# Shaping a nanobody against a pyridoxamine 5'-phosphate oxidase

The target is a pyridoxamine 5'-phosphate oxidase from Nitrososphaeria, or possibly one domain of it.

Target sequence: MNVENFPFENASYINLETYRKNKQGVRTPVWFVSKNDNIYVVTRENTGKVKRIRNNNEVKIAKCDFRGKVKGPWITARAHIIEQESKEILELRNKKYGFKAKLANLFTLTKGNYVVIAIQI

The binder is a 124-residue nanobody, numbered sequentially rather than by an antibody scheme.

Starting sequence: QVQLQESGGGLVQPGGSLRLSCAASGRTSSRTVMGWFRQAPGKGREFVASIPVSSPRTDYTDSVKGRFTISRDNAKNTMYLQMNNLKPEDTATYYCARFDFGPGPDPPLYQEHWGQGTQVTVSS

Computed backbone of the complex, before any changes:
């Protein structure tokens, strides 16, 4: 395992690939935070990526630019949904993205309607 | 091509009022948010207020709530900041900004554009 070469340092976006029941991959660029070498993604609960992860917890992630263009290797990982909101994760997200997180909430998050995807590499 | 031009700044006494305007060019979308930011000398740029193009969900920093009102005229593609009961601590260069959030589930990709700034000075 290559923990010392954590490939997402200094990245703003990852492309998160989740899978439909027919194994077709769906790629979505997302914000993320890192904590203790795990990746956390705050997302609206009623999205396709959450439904897909609940059905199949294998995911792939890669560093990408703001348009989703991949800028590093794809890494296979396991994801699970943290149903209970984590205040610490939200604070890390707000620190990383600042006022942009506040603005993005207009389109992605409402109070009490989000989950956290925990991704273990 | 998005261009933003602020106007309406000036010198005003404490307790006075000013109305800032931000003339914008370029098409907007339902995922466009406009806002006002300010920067006092020696300090970082601070969020003041925001208004989505397609939603009434305005927002303000705590220090201006009840005194400042952000609004938008869709026909003129112009955003306003009505500033009432101005205080010396409101002295700053005020910038309008536009953020375009692209498609994507969460959070979407975005682009940002900034105006050149207009000076507001609140002094006796």
């Amino acid at each position: 395992m290559n923990v010392e070469n954590f490939p997402f340092e200094n990245a703003s976006y990852i492309n998160l690939e989740t899978y439909r029941k027919n194994k077709q991959g769906v790629r979505t660029p997302v914000w993320f935070v890192s904590k203790n070498d795990n990746i956390y993604v705050v997302t609206r609960e009623n999205t396709g990526k959450v439904k897909r992860i609940r059905n199949n917890n294998e995911v792939k992630i890669a560093k990408c630019d703001f348009r989703g263009k991949v800028k590093g290797p794809w890494i296979t990982a396991r994801a699970h949904i943290i149903e209970q909101e984590s205040k610490e994760i939200l604070e890390l997200r707000n620190k990383k993205y600042g006022f942009k997180a506040k603005l993005a909430n207009l389109f992605t998050l409402t109070k009490g309607n989000y989950v956290v995807i925990a991704i273990q590499i | 091509q998005v261009q933003l031009q602020e106007s309406g700044g000036g010198l005003v006494q404490p307790g006075g009022s000013l109305r800032l305007s931000c003339a914008a060019s370029g098409r907007t979308s339902s995922r466009t948010v406009m806002g006002w930011f300010r920067q006092a000398p020696g300090k970082g740029r601070e969020f003041v207020a925001s208004i989505p193009v397609s939603s009434p969900r305005t927002d303000y920093t705590d220090s201006v709530k009840g005194r400042f009102t952000i609004s938008r005229d869709n026909a003129k593609n112009t955003m306003y900041l009505q500033m009432n009961n101005l205080k010396p601590e409101d002295t700053a260069t005020y910038y309008c900004a536009r953020f375009d959030f692209g498609p994507g589930p969460d959070p979407p990709l975005y682009q940002e554009h900034w105006g050149q700034g207009t000076q507001v000075t609140v002094s006796s």

The site combines a helical stretch of the target, from Phe99 to Phe107, with strand residues such as Tyr13 and Val30 and loop residues such as Thr47 and Phe66. All structures and outcomes here are computed, and none has been confirmed by experiment.

Each mutant is built on and compared with the template, the best design so far.

## P108L/Y110W/Q111F

Problem: What happens when CDR3 takes P108L/Y110W/Q111F?

Solution: The mutant is predicted to be advantageous and becomes the template. Binder Pro108 only grazed target Thr108, whereas Leu108 nestles against target Tyr13, Pro29, Val30, Trp31 and Phe66. Binder Trp110 and Phe111 also meet that phenylalanine, while the hydrogen bond from binder Tyr110 to target Lys100 disappears. Covering this hydrophobic patch plausibly helps, but the pose shifts too, and no single change can claim the gain.

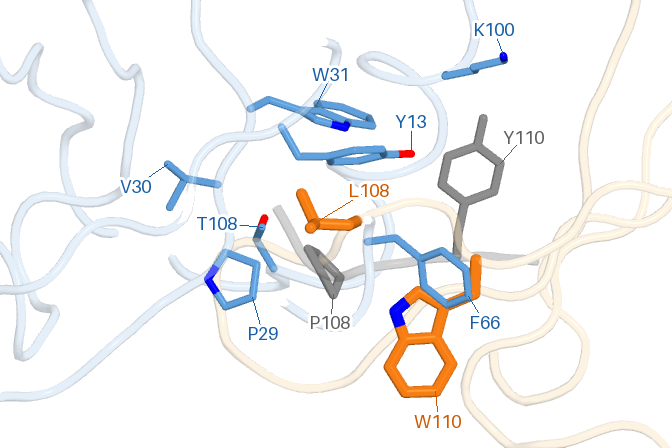
P108L and Y110W near target Tyr13, Trp31, Phe66 and Lys100, with old side chains gray, new ones orange and target residues blue. Throughout, dashed lines are the polar contacts of just the one model drawn; the description keeps to bonds found in a majority of the models.

## V33W/P105G/L108I

Problem: How does V33W/P105G/L108I, spanning CDR1 and CDR3, fare?

Solution: It is predicted to be severely damaging, with no reliable pose. In the template, binder Val33 lies against target Leu106 and Phe107, and binder Pro105 against target Thr47. Tryptophan may crowd the helix, glycine may loosen the loop, or isoleucine may fit the hydrophobic patch poorly.

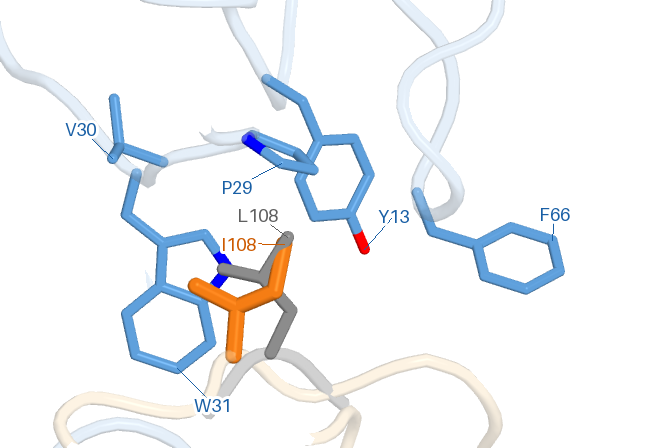
L108I beside target Tyr13, Pro29, Val30, Trp31 and Phe66.

## P105E/L108E/F111Y

Problem: What does the more polar CDR3 of P105E/L108E/F111Y do?

Solution: The combination is predicted to be damaging. Binder Glu105 gains a salt bridge with target Lys49 and a hydrogen bond to the Gly48 backbone, and binder Tyr111 hydrogen-bonds to target Arg67. Yet binder Glu108 only skims the patch that leucine covered, a loss that seems to outweigh the polar gains.

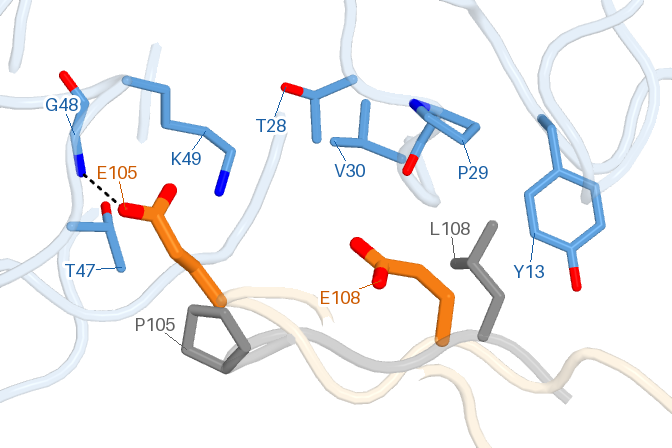
L108E and P105E near target Tyr13, Val30, Thr47 and Lys49.

## T32L/F101E

Problem: What follows from T32L in CDR1 with F101E in CDR3?

Solution: The pair is predicted to be highly damaging, and its placement is uncertain. Binder Thr32 hardly reached the target, but binder Phe101 covered target Leu103, Ala104 and Phe107. A charge on that nonpolar face is the likelier problem, though the changes are not tested separately.

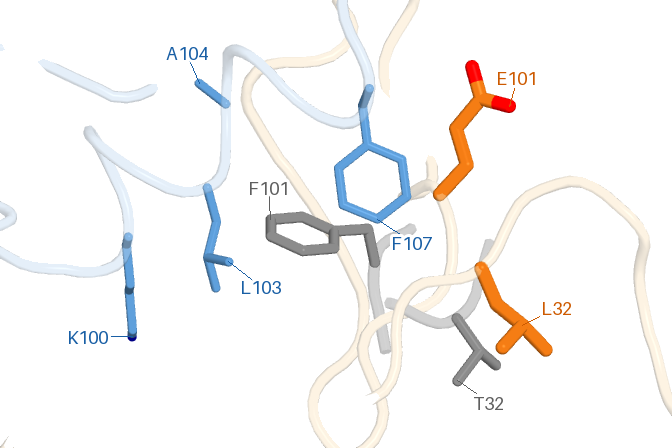
F101E and T32L near target Leu103, Ala104 and Phe107.

## S50K/F99R/D106I

Problem: How does S50K/F99R/D106I, which makes the binder more positive, compare?

Solution: It is predicted to be severely damaging, leaving no dependable pose. Binder Phe99 rested on target Phe99 and Leu103, with binder Ser50 just brushing that leucine, so both new charges would face hydrophobic surface. Isoleucine also cannot reproduce binder Asp106's hydrogen bond to target Thr43 or its salt bridge with Lys49.

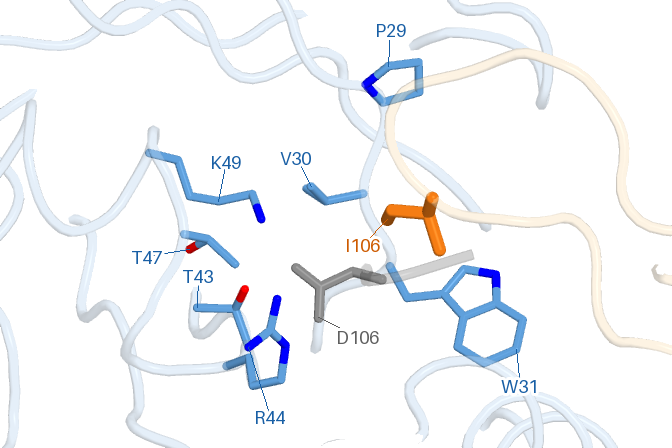
D106I overlaid on the template's pose, near target Thr43, Arg44 and Lys49.

## R31M/T32L/D106T

Problem: What comes of R31M/T32L in CDR1 together with D106T in CDR3?

Solution: This mutant is predicted to be strongly damaging and cannot be placed with confidence. Threonine can hydrogen-bond, but lacks the charge that paired binder Asp106 with target Lys49. The changes at binder Arg31 and Thr32, beside target Phe107, could also be responsible.

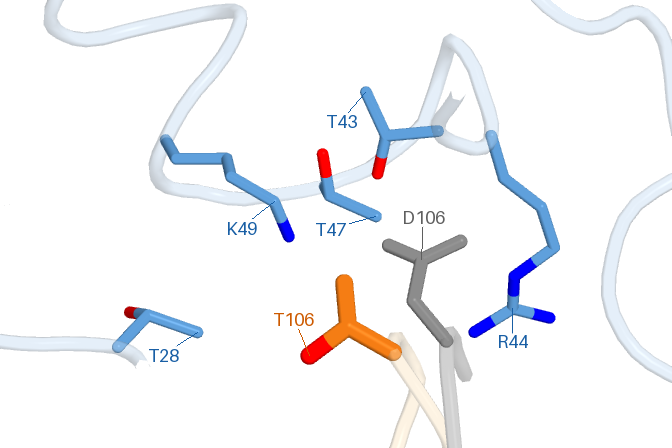
D106T near target Thr43, Arg44 and Lys49.

## R31I/D59Y

Problem: Two charged residues go in R31I/D59Y; with what effect?

Solution: The exchange is predicted to be very damaging, and no trustworthy pose emerges. Binder Arg31 leaned on target Phe107, and Asp59 in CDR2 formed a salt bridge with target Lys102. Isoleucine has less reach and tyrosine has no charge, so either loss may matter.

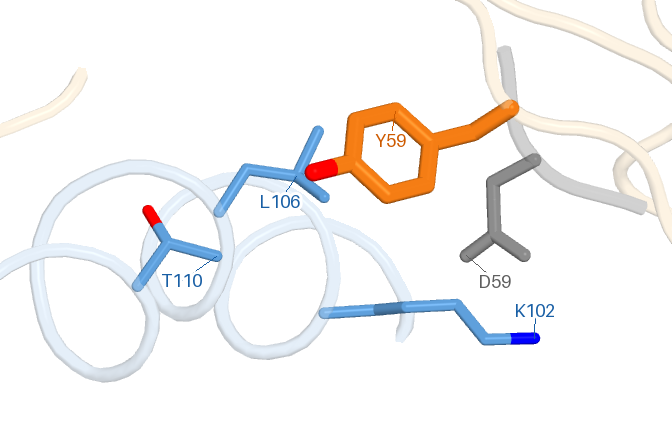
D59Y near target Lys102, Leu106 and Thr110.

## F101Y/P105A/L108P

Problem: How does CDR3 respond to F101Y/P105A/L108P?

Solution: These changes are predicted to be severely damaging, with the pose left in doubt. Binder position 108 reverts to proline, which originally missed the hydrophobic patch. Binder Tyr101 would also bring a hydroxyl toward the nonpolar helix face, and Ala105 removes a backbone restraint. Their effects cannot be separated.

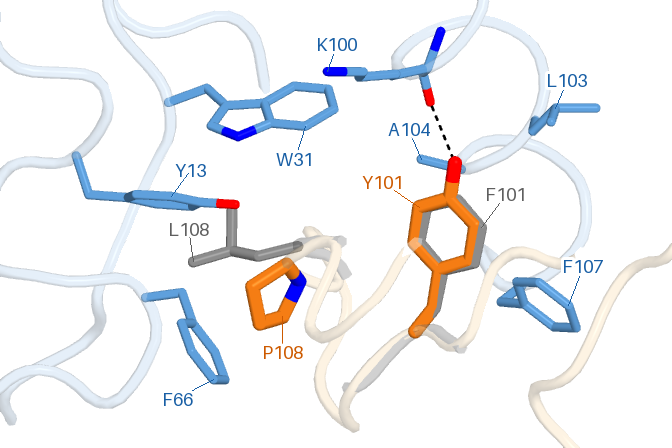
F101Y and L108P near target Tyr13, Trp31, Phe66, Leu103 and Phe107.

## S29F/P105D/W110Y

Problem: Where does S29F/P105D/W110Y stand against the template?

Solution: It is predicted to be damaging. Position 29 in CDR1 makes no lasting contact either way, binder Asp105 still meets target Thr47, and binder Tyr110 still meets target Phe66. Binder Asp106 loses a hydrogen bond to the target's Arg44 backbone, while binder Leu109's backbone gains one to target Tyr13. The contacts offer no clear explanation.

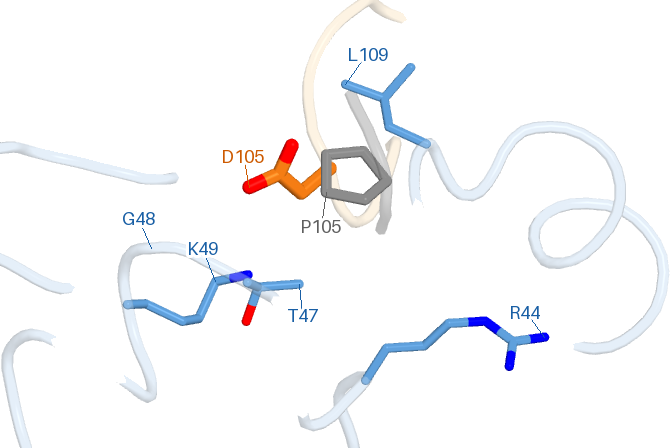
P105D near target Arg44, Thr47 and Lys49.

## F99W/P107V

Problem: What is the effect of F99W/P107V in CDR3?

Solution: The pair is predicted to be tolerated, about level with the template, which is kept. Binder Trp99 holds target Phe99 and Leu103, suggesting room for a larger ring. Binder Val107 adds target Phe107 to its contact with Ala104, but binder Leu108 loses target Phe66 and binder Asp106 loosens its hold near target Thr43. Gains and losses may cancel.

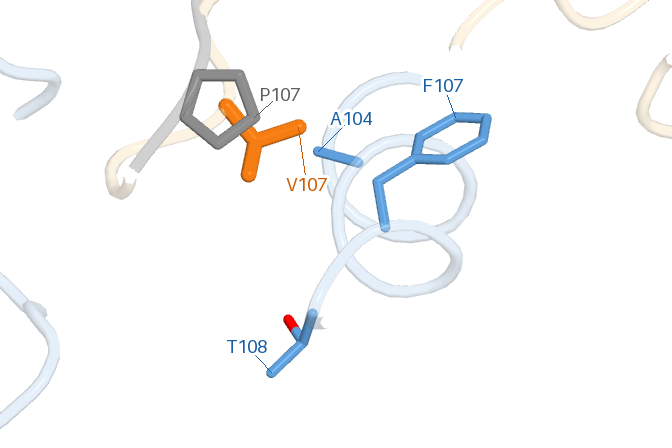
P107V beside target Ala104, Phe107 and Thr108.

## R57Y/P105D

Problem: What results from R57Y in CDR2 with P105D in CDR3?

Solution: The mutant is predicted to be advantageous, and both changes enter the template. Binder Arg57 scarcely touched target Leu106, whereas Tyr57 lays its ring against target Leu109. Binder Asp105 keeps target Thr47 and adds a salt bridge with Lys111, while binder Asp106 moves toward target Val30. P105D formed no such bridge in S29F/P105D/W110Y, so its value may depend on the accompanying changes.

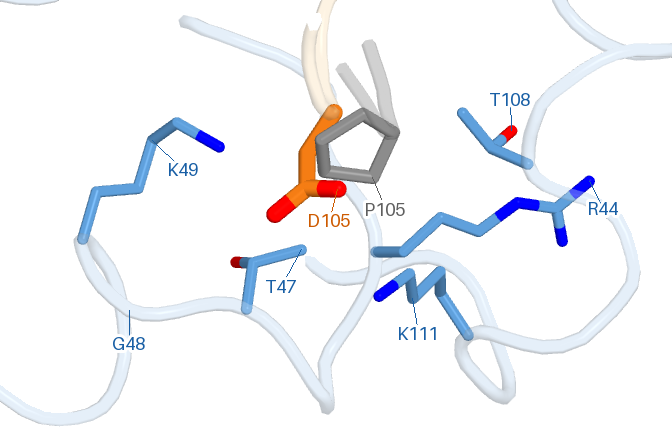
P105D near target Thr47, Lys49 and Lys111.

## D106Q/L108H/W110E

Problem: How does the new template take D106Q/L108H/W110E?

Solution: The set is predicted to be severely damaging and yields no credible pose. Neutral glutamine cannot keep binder Asp106's salt bridge with target Lys49. Histidine and glutamate also replace binder Leu108 and Trp110, which covered hydrophobic surface including target Phe66. Any of these could contribute.

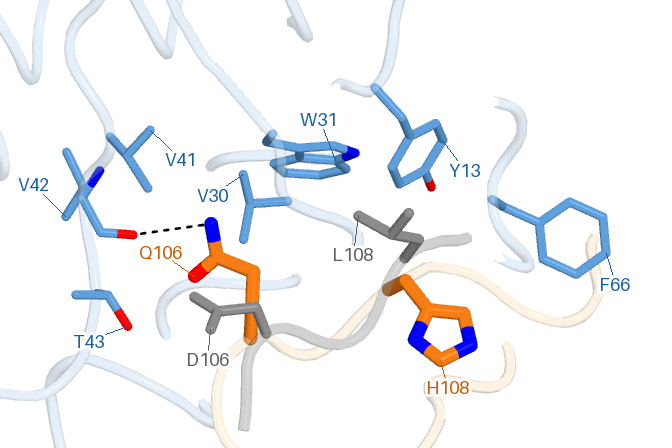
D106Q and L108H near target Tyr13, Trp31, Thr43 and Phe66.

## D105P/L108E

Problem: What if D105P/L108E moves an acidic residue along CDR3?

Solution: The move is predicted to be highly damaging, and the pose is unreliable. Binder position 105 gives up its salt bridge with target Lys111, but proline served there in earlier templates. Suspicion therefore falls mainly on binder Glu108, a charge where leucine covered the hydrophobic patch.

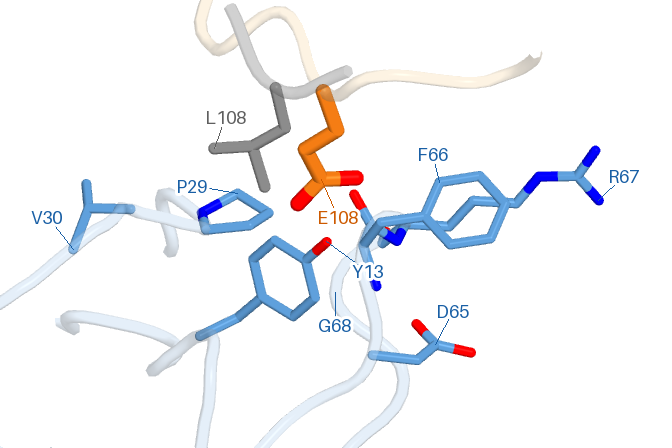
L108E overlaid on the template's pose, near target Tyr13, Pro29, Val30 and Phe66.

## R31G/E112D

Problem: What does shortening side chains in CDR1 and CDR3 with R31G/E112D do?

Solution: It is predicted to be damaging. Binder Gly31 hardly reaches target Phe107, and binder Asp112 loses the salt bridge that glutamate made with target Lys100. Binder Tyr57 and Asp105 also let go of target Leu109 and Lys111, respectively, though hydrogen bonds form with target Arg44. Length appears to matter even when charge is preserved.

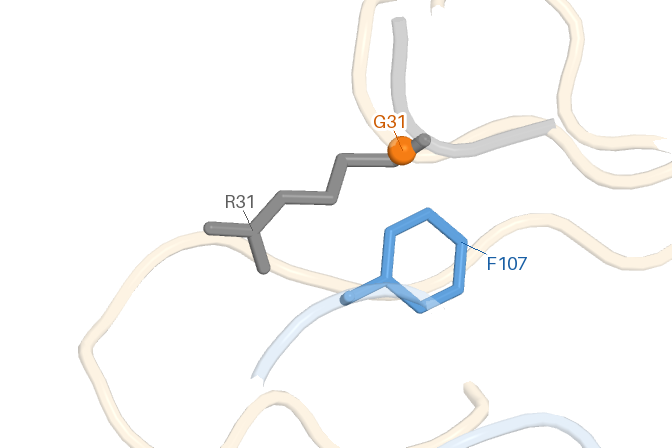
R31G beside target Phe107.

## G102T/W110K

Problem: How does G102T/W110K in CDR3 turn out?

Solution: The pair is predicted to be advantageous and is carried into the template. Binder Gly102 had no stable contact, but Thr102 reaches target Phe66. Binder Lys110 stays against the same ring, probably through its long hydrocarbon stem, so an aromatic seems unnecessary there. Binder Asp105 and Asp106 add packing with target Lys111 and Thr28, respectively, while binder Pro52 leaves target Leu106. Neither change is isolated.

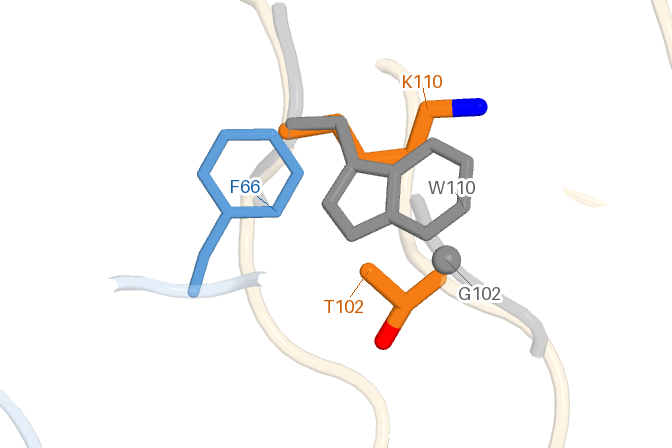
W110K and G102T beside target Phe66.

## G104Y/P107Y

Problem: What happens when G104Y/P107Y puts two tyrosines into CDR3?

Solution: They are predicted to be strongly damaging. Binder Tyr104 merely brushes target Pro29, Phe66 and Arg67, while binder Tyr107 keeps target Phe107 and trades Thr108 for Arg44. Binder Thr102 loses target Phe66, and binder Val33 loses target Leu103. The bulky rings may distort a loop shaped by glycine and proline.

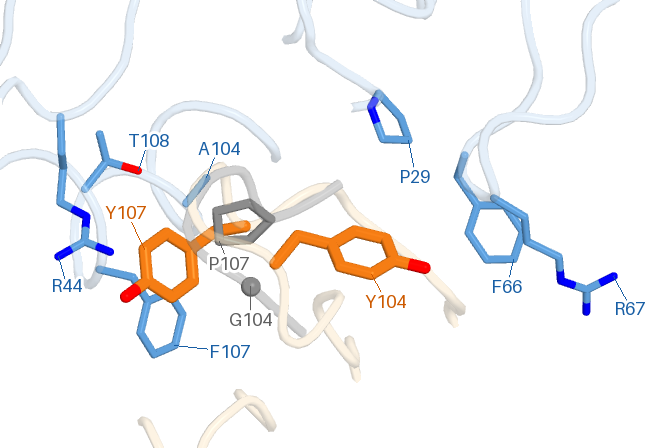
P107Y and G104Y near target Arg44, Phe66, Phe107 and Thr108.

## F101V/D105E/L108F

Problem: What is the result of resizing CDR3 side chains with F101V/D105E/L108F?

Solution: The mutant is predicted to be severely damaging. The smaller binder Val101 loses target Leu103, binder Phe108 misses target Val30, and binder Glu105 switches its salt bridge from target Lys111 to Lys49. Binder Val33, Tyr57 and Thr102 lose contacts as well. Similar chemistry apparently cannot make up for a different shape.

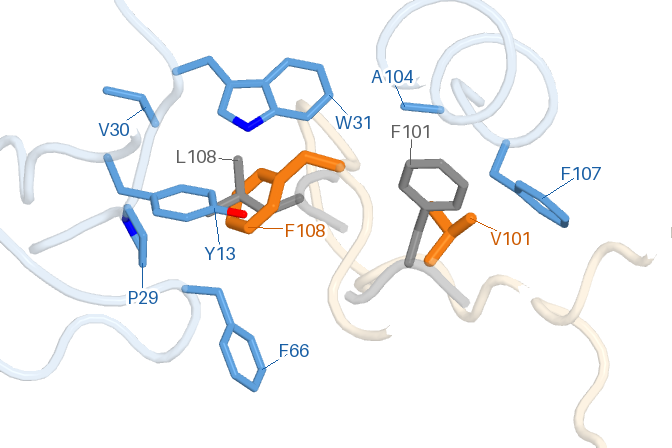
L108F and F101V near target Tyr13, Val30, Trp31, Phe66 and Phe107.

## The final design

The best design is the G102T/W110K mutant, which differs from the start by R57Y/G102T/P105D/P108L/Y110K/Q111F. It is predicted to be far better than the start, with a confidently modelled interface.

Final sequence: QVQLQESGGGLVQPGGSLRLSCAASGRTSSRTVMGWFRQAPGKGREFVASIPVSSPYTDYTDSVKGRFTISRDNAKNTMYLQMNNLKPEDTATYYCARFDFTPGDDPLLKFEHWGQGTQVTVSS

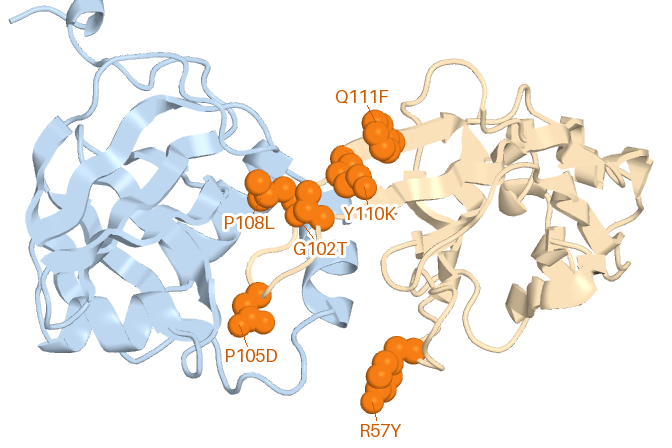
The whole final complex, with the target pale blue, the binder pale orange and side chains that differ from the start as orange spheres.

## What this target wants

The predictions favor covering two hydrophobic surfaces. Binder Leu108 suits the patch of target Tyr13, Pro29, Val30, Trp31 and Phe66, with binder Thr102 and Lys110 flanking that phenylalanine. The target's helical face, at Phe99, Leu103 and Phe107, takes binder Phe101, Val33, Phe37, the long Arg31 and an aromatic at 99. Nearby, binder Tyr57 covers target Leu109.

Around these surfaces, the predictions favor acids of the right length: binder Asp105 for target Lys111, binder Asp106 for target Lys49 and Thr43, and binder Glu112 for target Lys100.

They disfavor charges at binder positions 99, 101 and 108, replacing binder Asp106, shortening binder Arg31 or Glu112, and bulky rings at binder positions 104 and 107. Because every mutant combines changes, each single-position preference remains an inference.